# Mutating a nanobody against an unannotated Actinomycetes protein

Target, an unannotated protein from an Actinomycetes bacterium, possibly a single domain of it: MEPLRWALMEASSLNIHQVSFTSSLANTAIDAAERELHVRYGPFAELPGLEASTFEPPTGVFLVATNSLGVVGGVGVRGITPHIGEVKRLWVHDEARRQGVASSLMSAVEEASCDLGFSMLVLETGPLQPEAVSLYHSLGFDQVDELPVSVSTHHEAIRFTKQIRA

Starting nanobody, numbered sequentially like the target: EVQLAESGGGLVEPGGSLRLSCAASGRTIDGYAMGWGRQAPGKQRELVATILRSGIAKYVDSVKGRFTISRDNAKNTVYLQMNSLKPEDTAVYYCNARIYGGGDWIYESWGQGTQVTVSS

Predicted structure:
Amino acid sequence: MEPLRWALMEASSLNIHQVSFTSSLANTAIDAAERELHVRYGPFAELPGLEASTFEPPTGVFLVATNSLGVVGGVGVRGITPHIGEVKRLWVHDEARRQGVASSLMSAVEEASCDLGFSMLVLETGPLQPEAVSLYHSLGFDQVDELPVSVSTHHEAIRFTKQIRA
Amino acid sequence: EVQLAESGGGLVEPGGSLRLSCAASGRTIDGYAMGWGRQAPGKQRELVATILRSGIAKYVDSVKGRFTISRDNAKNTVYLQMNSLKPEDTAVYYCNARIYGGGDWIYESWGQGTQVTVSS
Repeated sequence: MEPLRWALMEASSLNIHQVSFTSSLANTAIDAAERELHVRYGPFAELPGLEASTFEPPTGVFLVATNSLGVVGGVGVRGITPHIGEVKRLWVHDEARRQGVASSLMSAVEEASCDLGFSMLVLETGPLQPEAVSLYHSLGFDQVDELPVSVSTHHEAIRFTKQIRA
Repeated sequence: EVQLAESGGGLVEPGGSLRLSCAASGRTIDGYAMGWGRQAPGKQRELVATILRSGIAKYVDSVKGRFTISRDNAKNTVYLQMNSLKPEDTAVYYCNARIYGGGDWIYESWGQGTQVTVSS
């Protein structure tokens, strides 16, 4: 489904739901996110595979956002400890951006994370993704120098936490 | 921030060799996939060689077998050995550092470049 002006007007009809990480809907979102990275950085990009079982209940969840055009976004969370989940693979289709899809996905994954028993979410992003940094601040995430549990040793990582049980 | 400084470029005849060096500062290179790109006159910059944190090297077909990328993390330096040089290898060569942040984000930095000219 190529870009449609109607899709921009239909962002309010967004449907966000849990899917299996190996489902065709999840694969559509993950493949689209990976293609965006490959177009920008060429064929040498090395994207690590994700263990599908870590994005399935009870240890995690994967969500997709759909509208009349199909899949327009996705996000997952996986348990790092029984009480801490890591948010991964937040993606929104270019044609659906700036319509609150990312905020909606993040709200949904916070609810799902509470249901899984997590009390804190953690994530990493980079300095070349200022929109993501701004989004996480606006959603009440706190930028920190170090996470309470390490998820990577990457240089340049920008790290965020959020308590989700108040 | 990682900062990258290239050296070793120059004029060489076809069939000749050059070794480029890239000195990194500000960060240790062990945290990055390192690479070399080049930009010929009137063309877009293209990444031609990369060496991952693991030490695995990858090349575009046009340089495979002739160019060898290597890294010395202890010296914070990356090298490109260029053999059997051809006139089409003429370009400004840039050192590159990348992070593929778990598939969620990407970081990239380029150096200022060093000129390689292959001419008879």

All structures and binding changes here are computational predictions, not experimental observations.

## Trial 1: Y32H

Is the target predicted to be bound less tightly after Y32H? Yes, much less tightly. In the parent, meaning the best design so far, Tyr32 of CDR1 rests against the target's His155 and Glu156 and hydrogen-bonds to the glutamate. The variant has no reliable placement on the target. Histidine can also donate a hydrogen bond, but it probably lacks the reach of tyrosine's hydroxyl.

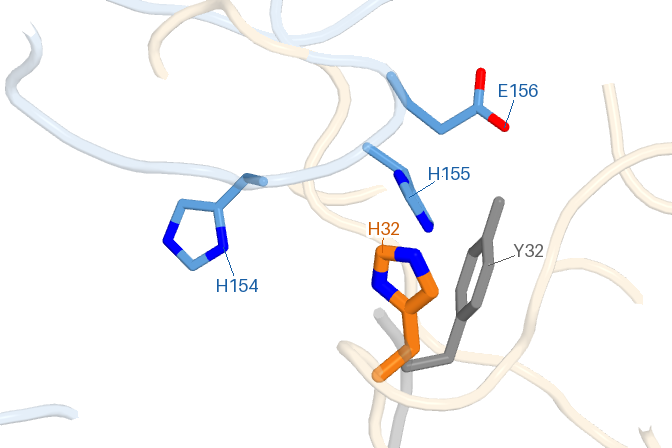
Y32H laid onto the parent's pose near His154, His155 and Glu156, with the old side chain gray, the new one orange and target residues blue. Dashes in these pictures mark polar contacts in a single prediction; the discussion ignores those that don't recur across predictions.

## Trial 2: I99L

Does I99L impair the modelled binding? Yes, severely. Ile99 in CDR3 sits against the target loop formed by His154, His155 and Glu156, and with leucine the binding mode becomes uncertain. The two side chains are equal in size and similarly hydrophobic but branch at different carbons, which suggests that shape matters here.

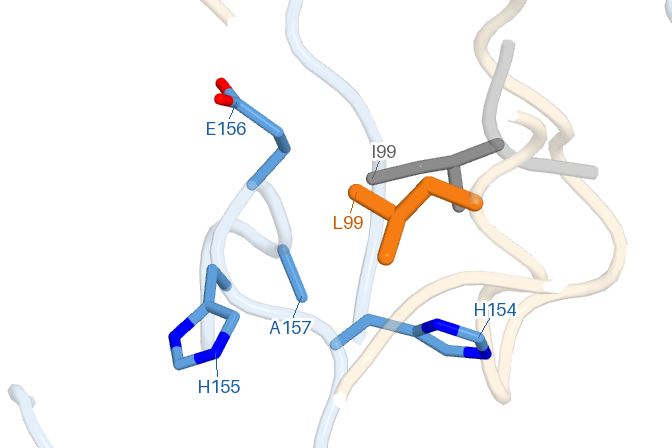
I99L beside the target's His154, His155, Glu156 and Ala157.

## Trial 3: Y100G

Is Y100G expected to let the nanobody engage the target more strongly? No, far less strongly. Tyr100 in CDR3 lies against the target's Ala45 and Glu46, whereas the glycine variant finds no convincing fit. Removing the ring takes away packing surface and may also make CDR3 too flexible.

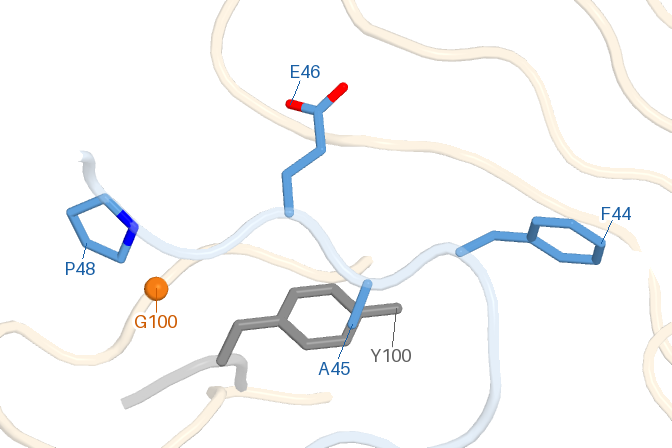
Y100G with target residues Phe44, Ala45, Glu46 and Pro48.

## Trial 4: I99V

Which is predicted to bind more tightly, the I99V variant or the parent? The parent does. Valine keeps isoleucine's branch near the backbone but is a carbon shorter, and its contacts cannot be assigned with confidence. The penalty is milder than for leucine, so both branching and length may help Ile99 fit the target's His154 to Glu156 stretch.

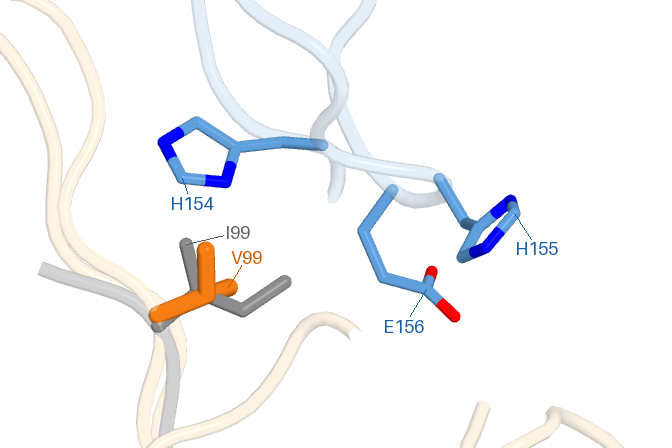
I99V next to the target's His154, His155 and Glu156.

## Trial 5: Y59R

How would you describe the predicted impact of Y59R on binding? Negligible, most likely. Tyr59 in CDR2 only grazes the target's Phe44, and arginine does the same. Elsewhere, the backbone of the nanobody's Gly31 gains a hydrogen bond to target His155, with no evident benefit. Position 59 seems peripheral enough to accept a charge, but the parent stays unchanged.

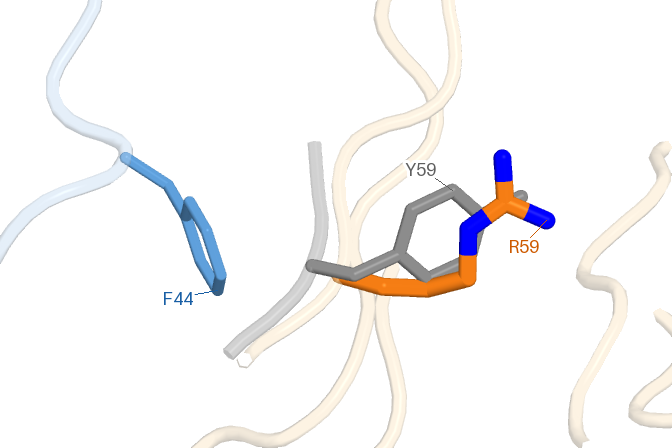
Y59R and the target's Phe44.

## Trial 6: L52Y

What does L52Y do to the computed interaction? It loosens it greatly. Leu52 in CDR2 makes only glancing contact with the target's Glu46, yet the tyrosine variant has no dependable docking position. So light a contact does not explain the loss, though the larger ring may crowd its neighbours.

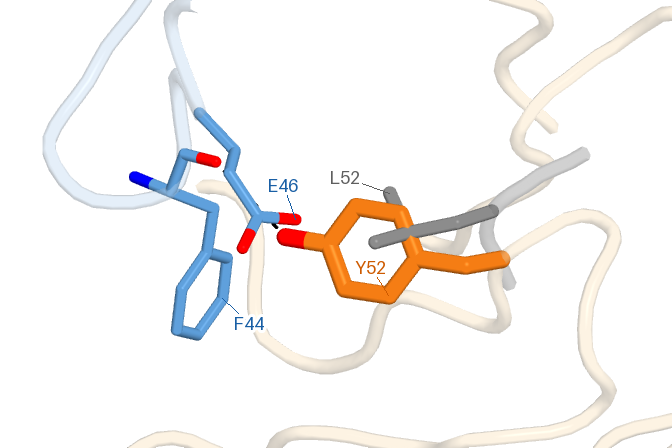
L52Y near target residues Phe44 and Glu46.

## Trial 7: G103F

Will the modelled hold on the target be weaker after G103F? Yes, much weaker. Gly103 in CDR3 brushes the target's Leu37, Leu47, Pro48 and Arg89. With phenylalanine, no clear arrangement of the complex emerges. Although several of those neighbours are hydrophobic, there may be no room for a ring, or the loop may need a bend that glycine makes easily.

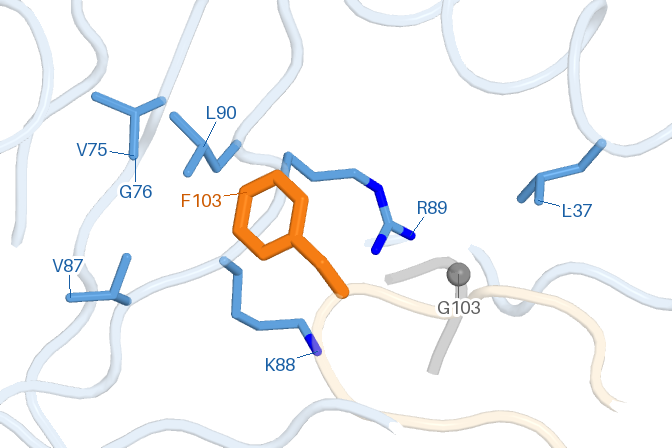
G103F laid onto the parent's pose among the target's Leu37, Val75, Gly76, Val87, Lys88, Arg89 and Leu90.

## Trial 8: I106R and Y107W

Do I106R and Y107W together impair predicted binding? Yes, badly. In CDR3, Ile106 nestles against the target's helical Leu37 and Tyr41 while its backbone hydrogen-bonds to Gln129. Tyr107 covers target Pro127 and Glu156. The double variant cannot be placed reliably. A charge on a hydrophobic patch or an oversized ring could be responsible, and this trial cannot separate them.

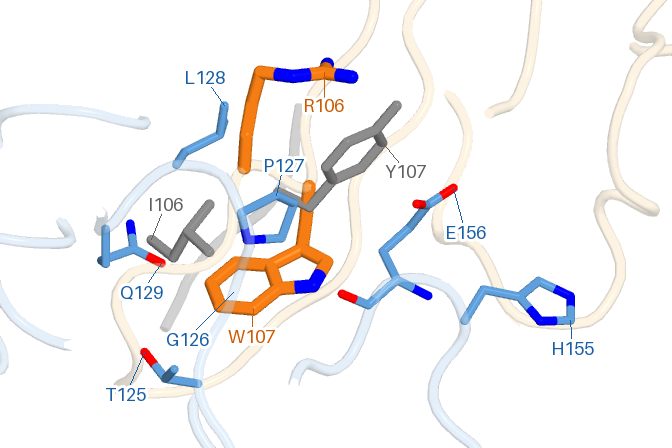
I106R and Y107W laid onto the parent's pose, with target residues Thr125 to Gln129, His155 and Glu156.

## Trial 9: W105V

Will W105V give stronger predicted engagement of the target? No, far weaker. Trp105 in CDR3 spans the target's Thr125 and Gly126 as well as His154, Glu156 and Ala157. The valine variant's position on the target is unresolved. A small branched side chain presumably cannot bridge these separate segments as the broad indole ring does.

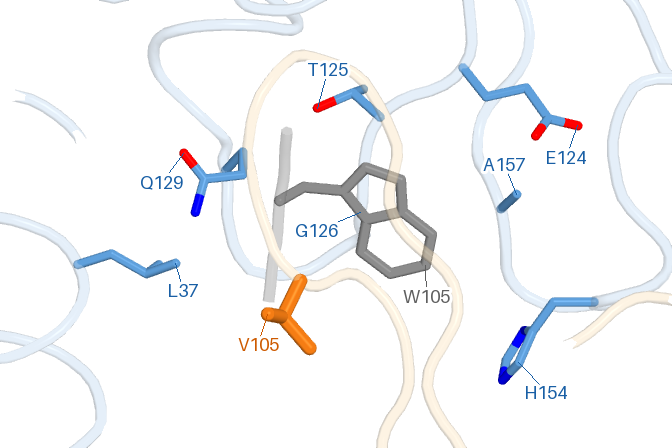
W105V among the target's Leu37, Glu124, Thr125, Gly126, Gln129, His154 and Ala157.

## Trial 10: G31H and T50I

Compare the variant carrying G31H and T50I with the parent: which is expected to bind more tightly? The variant, which becomes the new parent. In CDR1, Gly31 skims the target's His155, while His31 has no consistent target contact. In CDR2, Ile50 leans on the target's Phe44 as Thr50 does, and a fully nonpolar side chain may suit that ring better. Neither mutation is tested alone, so neither can take the credit.

Other contacts shift too. The nanobody's Val60 now meets target Pro43, Arg98 hydrogen-bonds to the Pro43 backbone, and the Ile106 backbone bonds to target Tyr41. Meanwhile, Tyr32 stops packing against target His155, and target Arg89 loses its hydrogen bond with the Gly102 backbone and its salt bridge with Asp104.

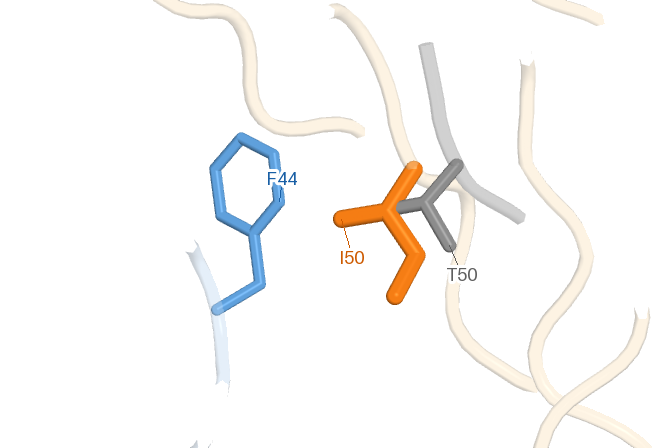
T50I beside the target's Phe44.

## Trial 11: G102F and Y107L

What is the modelled impact of G102F with Y107L? Strongly negative, most likely. In the parent's CDR3, the Gly102 backbone hydrogen-bonds to the target's Lys88, and Tyr107 lies over target Pro127 and Glu156. The variant settles into no trustworthy pose. Added bulk at 102 could disturb the loop, and leucine at 107 gives up flat aromatic packing, but either or both may be the cause.

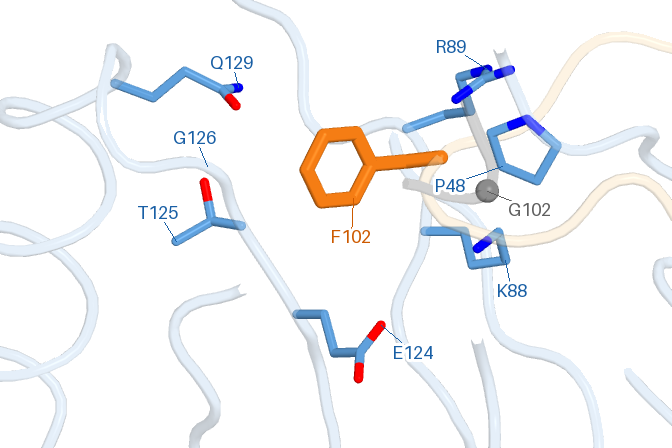
G102F with the target's Pro48, Lys88, Arg89, Glu124, Thr125, Gly126 and Gln129.

## Trial 12: D104E

What is D104E predicted to do to the interaction? It weakens it sharply. Asp104 in CDR3 presses against the target's Lys88, forms a salt bridge with it and hydrogen-bonds to the backbone of Arg89. Glutamate leaves the binding mode in doubt. Since the charge is unchanged, the extra methylene probably carries the carboxylate out of position.

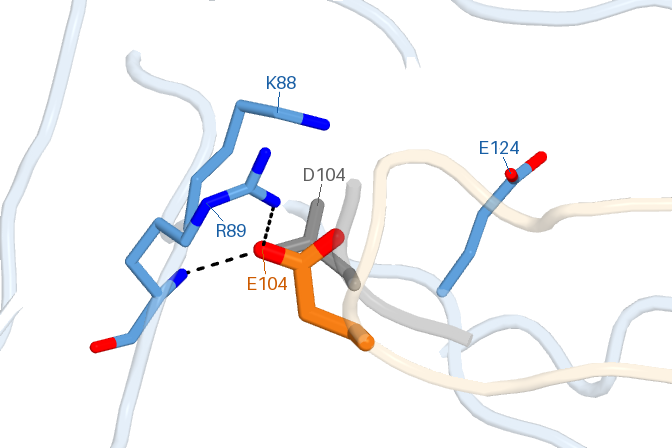
D104E near target residues Lys88, Arg89 and Glu124.

## Trial 13: Y59S and W105Y

Is the target expected to be held less tightly after Y59S and W105Y? Yes, far less tightly. Tyr59 has only marginal contact with the target's Phe44, whereas Trp105 packs broadly between the target's Gly126 and His154 segments. No credible complex forms with the pair. Given the earlier results at these positions, shrinking the tryptophan is the likelier cause, though it is not isolated here.

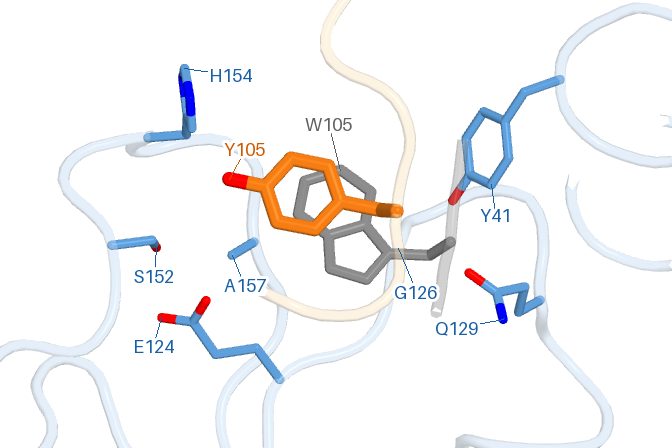
W105Y surrounded by the target's Tyr41, Glu124, Gly126, Gln129, Ser152, His154 and Ala157.

## Trial 14: Y59D

Does Y59D impair computed binding? No, it improves it, and the mutation is carried forward. Like tyrosine and arginine, aspartate at this CDR2 position hardly reaches the target's Phe44. The new contact lies elsewhere, a hydrogen bond from the nanobody's Asp104 backbone to target Gln129. The local contacts do not explain the gain, which may be indirect.

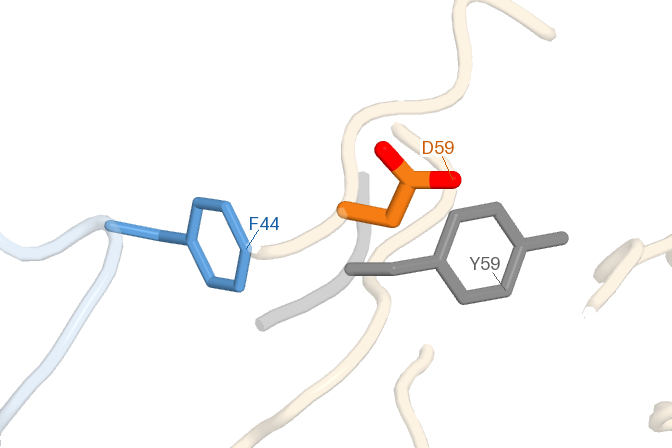
Y59D alongside the target's Phe44.

## Trial 15: D104E

Will D104E let this newer parent engage the target more strongly in the prediction? No, much less strongly. Asp104 here has its links to the target's Lys88 and Arg89, plus the backbone bond to Gln129. Glutamate again yields no well-defined complex. The same result in two backgrounds supports a need for the shorter acid.

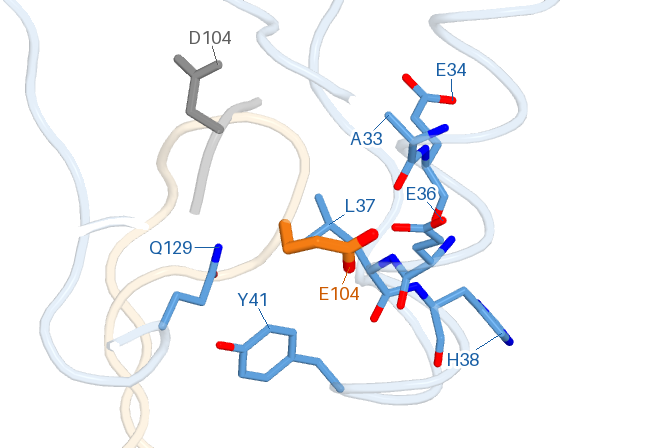
D104E laid onto the parent's pose, with the target's Ala33, Glu34, Glu36, Leu37, His38, Tyr41 and Gln129.

## Trial 16: I99G

Between the I99G variant and the parent, which has the tighter modelled binding? The parent, by a wide margin. Ile99 rests on the target's His154, but glycine keeps no steady contact and the nanobody shifts. Its framework Glu1 moves against target His154 and His155, while Arg27 loses its packing on His155 and Tyr32 lets go of Glu156. Together with the leucine and valine results, this suggests that isoleucine's exact shape helps seat the nanobody.

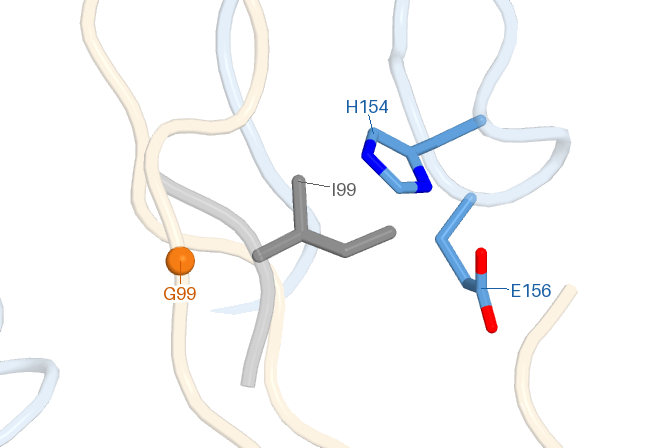
I99G near the target's His154 and Glu156.

## Trial 17: Y100V

How would you describe the expected effect of Y100V on binding? Very unfavorable, most likely. In this parent, Tyr100 hydrogen-bonds to the backbone of the target's Phe44 and lies against Ala45. The valine variant cannot be positioned with any certainty. Like glycine, valine lacks both the ring and the hydroxyl, so either feature may be what matters.

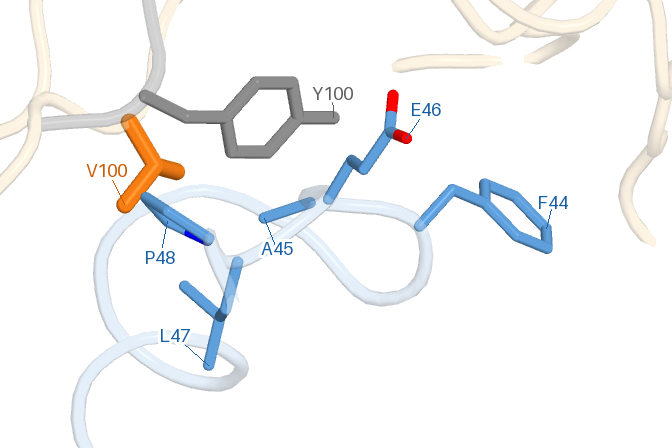
Y100V along the target's Phe44, Ala45, Glu46, Leu47 and Pro48.

## Trial 18: E108D

What does E108D do to the predicted interaction? It tightens it, and the mutation is kept. Glu108 in CDR3 packs against the target's Tyr41, whereas the shorter aspartate only just touches Tyr41 and Leu128. Less contact is no obvious reason for a gain, but drawing a charge back from these largely nonpolar side chains may be favorable.

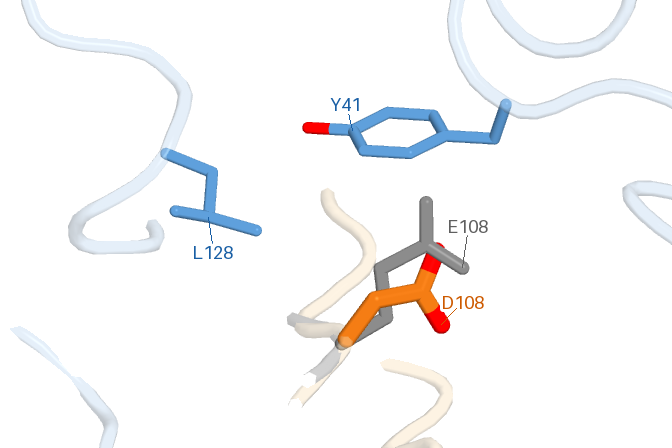
E108D with target residues Tyr41 and Leu128.

## What the target wants from a binder

The best design carries G31H, T50I, Y59D and E108D. It is predicted to bind far better than the starting nanobody, although its modelled interface is only moderately certain.

Final nanobody: EVQLAESGGGLVEPGGSLRLSCAASGRTIDHYAMGWGRQAPGKQRELVAIILRSGIAKDVDSVKGRFTISRDNAKNTVYLQMNSLKPEDTAVYYCNARIYGGGDWIYDSWGQGTQVTVSS

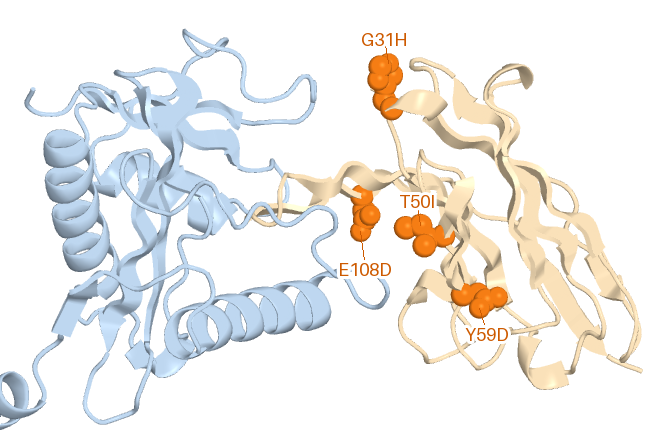
The final complex, with the target pale blue, the nanobody pale orange and the side chains that differ from the start as orange spheres.

The predictions favor a closely fitted CDR3. They prefer isoleucine at 99 against the target's His154 and Glu156, tyrosine at 100 beside the Phe44 backbone, and the short aspartate at 104 for Lys88 and the Arg89 backbone. Tryptophan at 105 bridges the target's Gly126 and His154 segments, and glycine is favored over phenylalanine at 103. The nanobody's Gly102, Ile106 and Tyr107 also look worth keeping, though they are changed only in paired mutations.

Around this core, the nanobody's Tyr32 hydrogen-bonds to target Glu156, Arg27 to His155, and Arg98 to the backbone of Tyr41, Pro43 and Phe44. The target's Phe44 ring is enclosed by the nanobody's Leu47, Ile50, Lys58 and Val60, a largely hydrophobic patch. At the margins, the predictions favor aspartate at 59 and 108.

They argue against trimming the side chains at 99, 100 and 105, placing a ring at 52 or 103, and assuming that similar residues are interchangeable: Y32H, I99L and D104E all bring large predicted losses.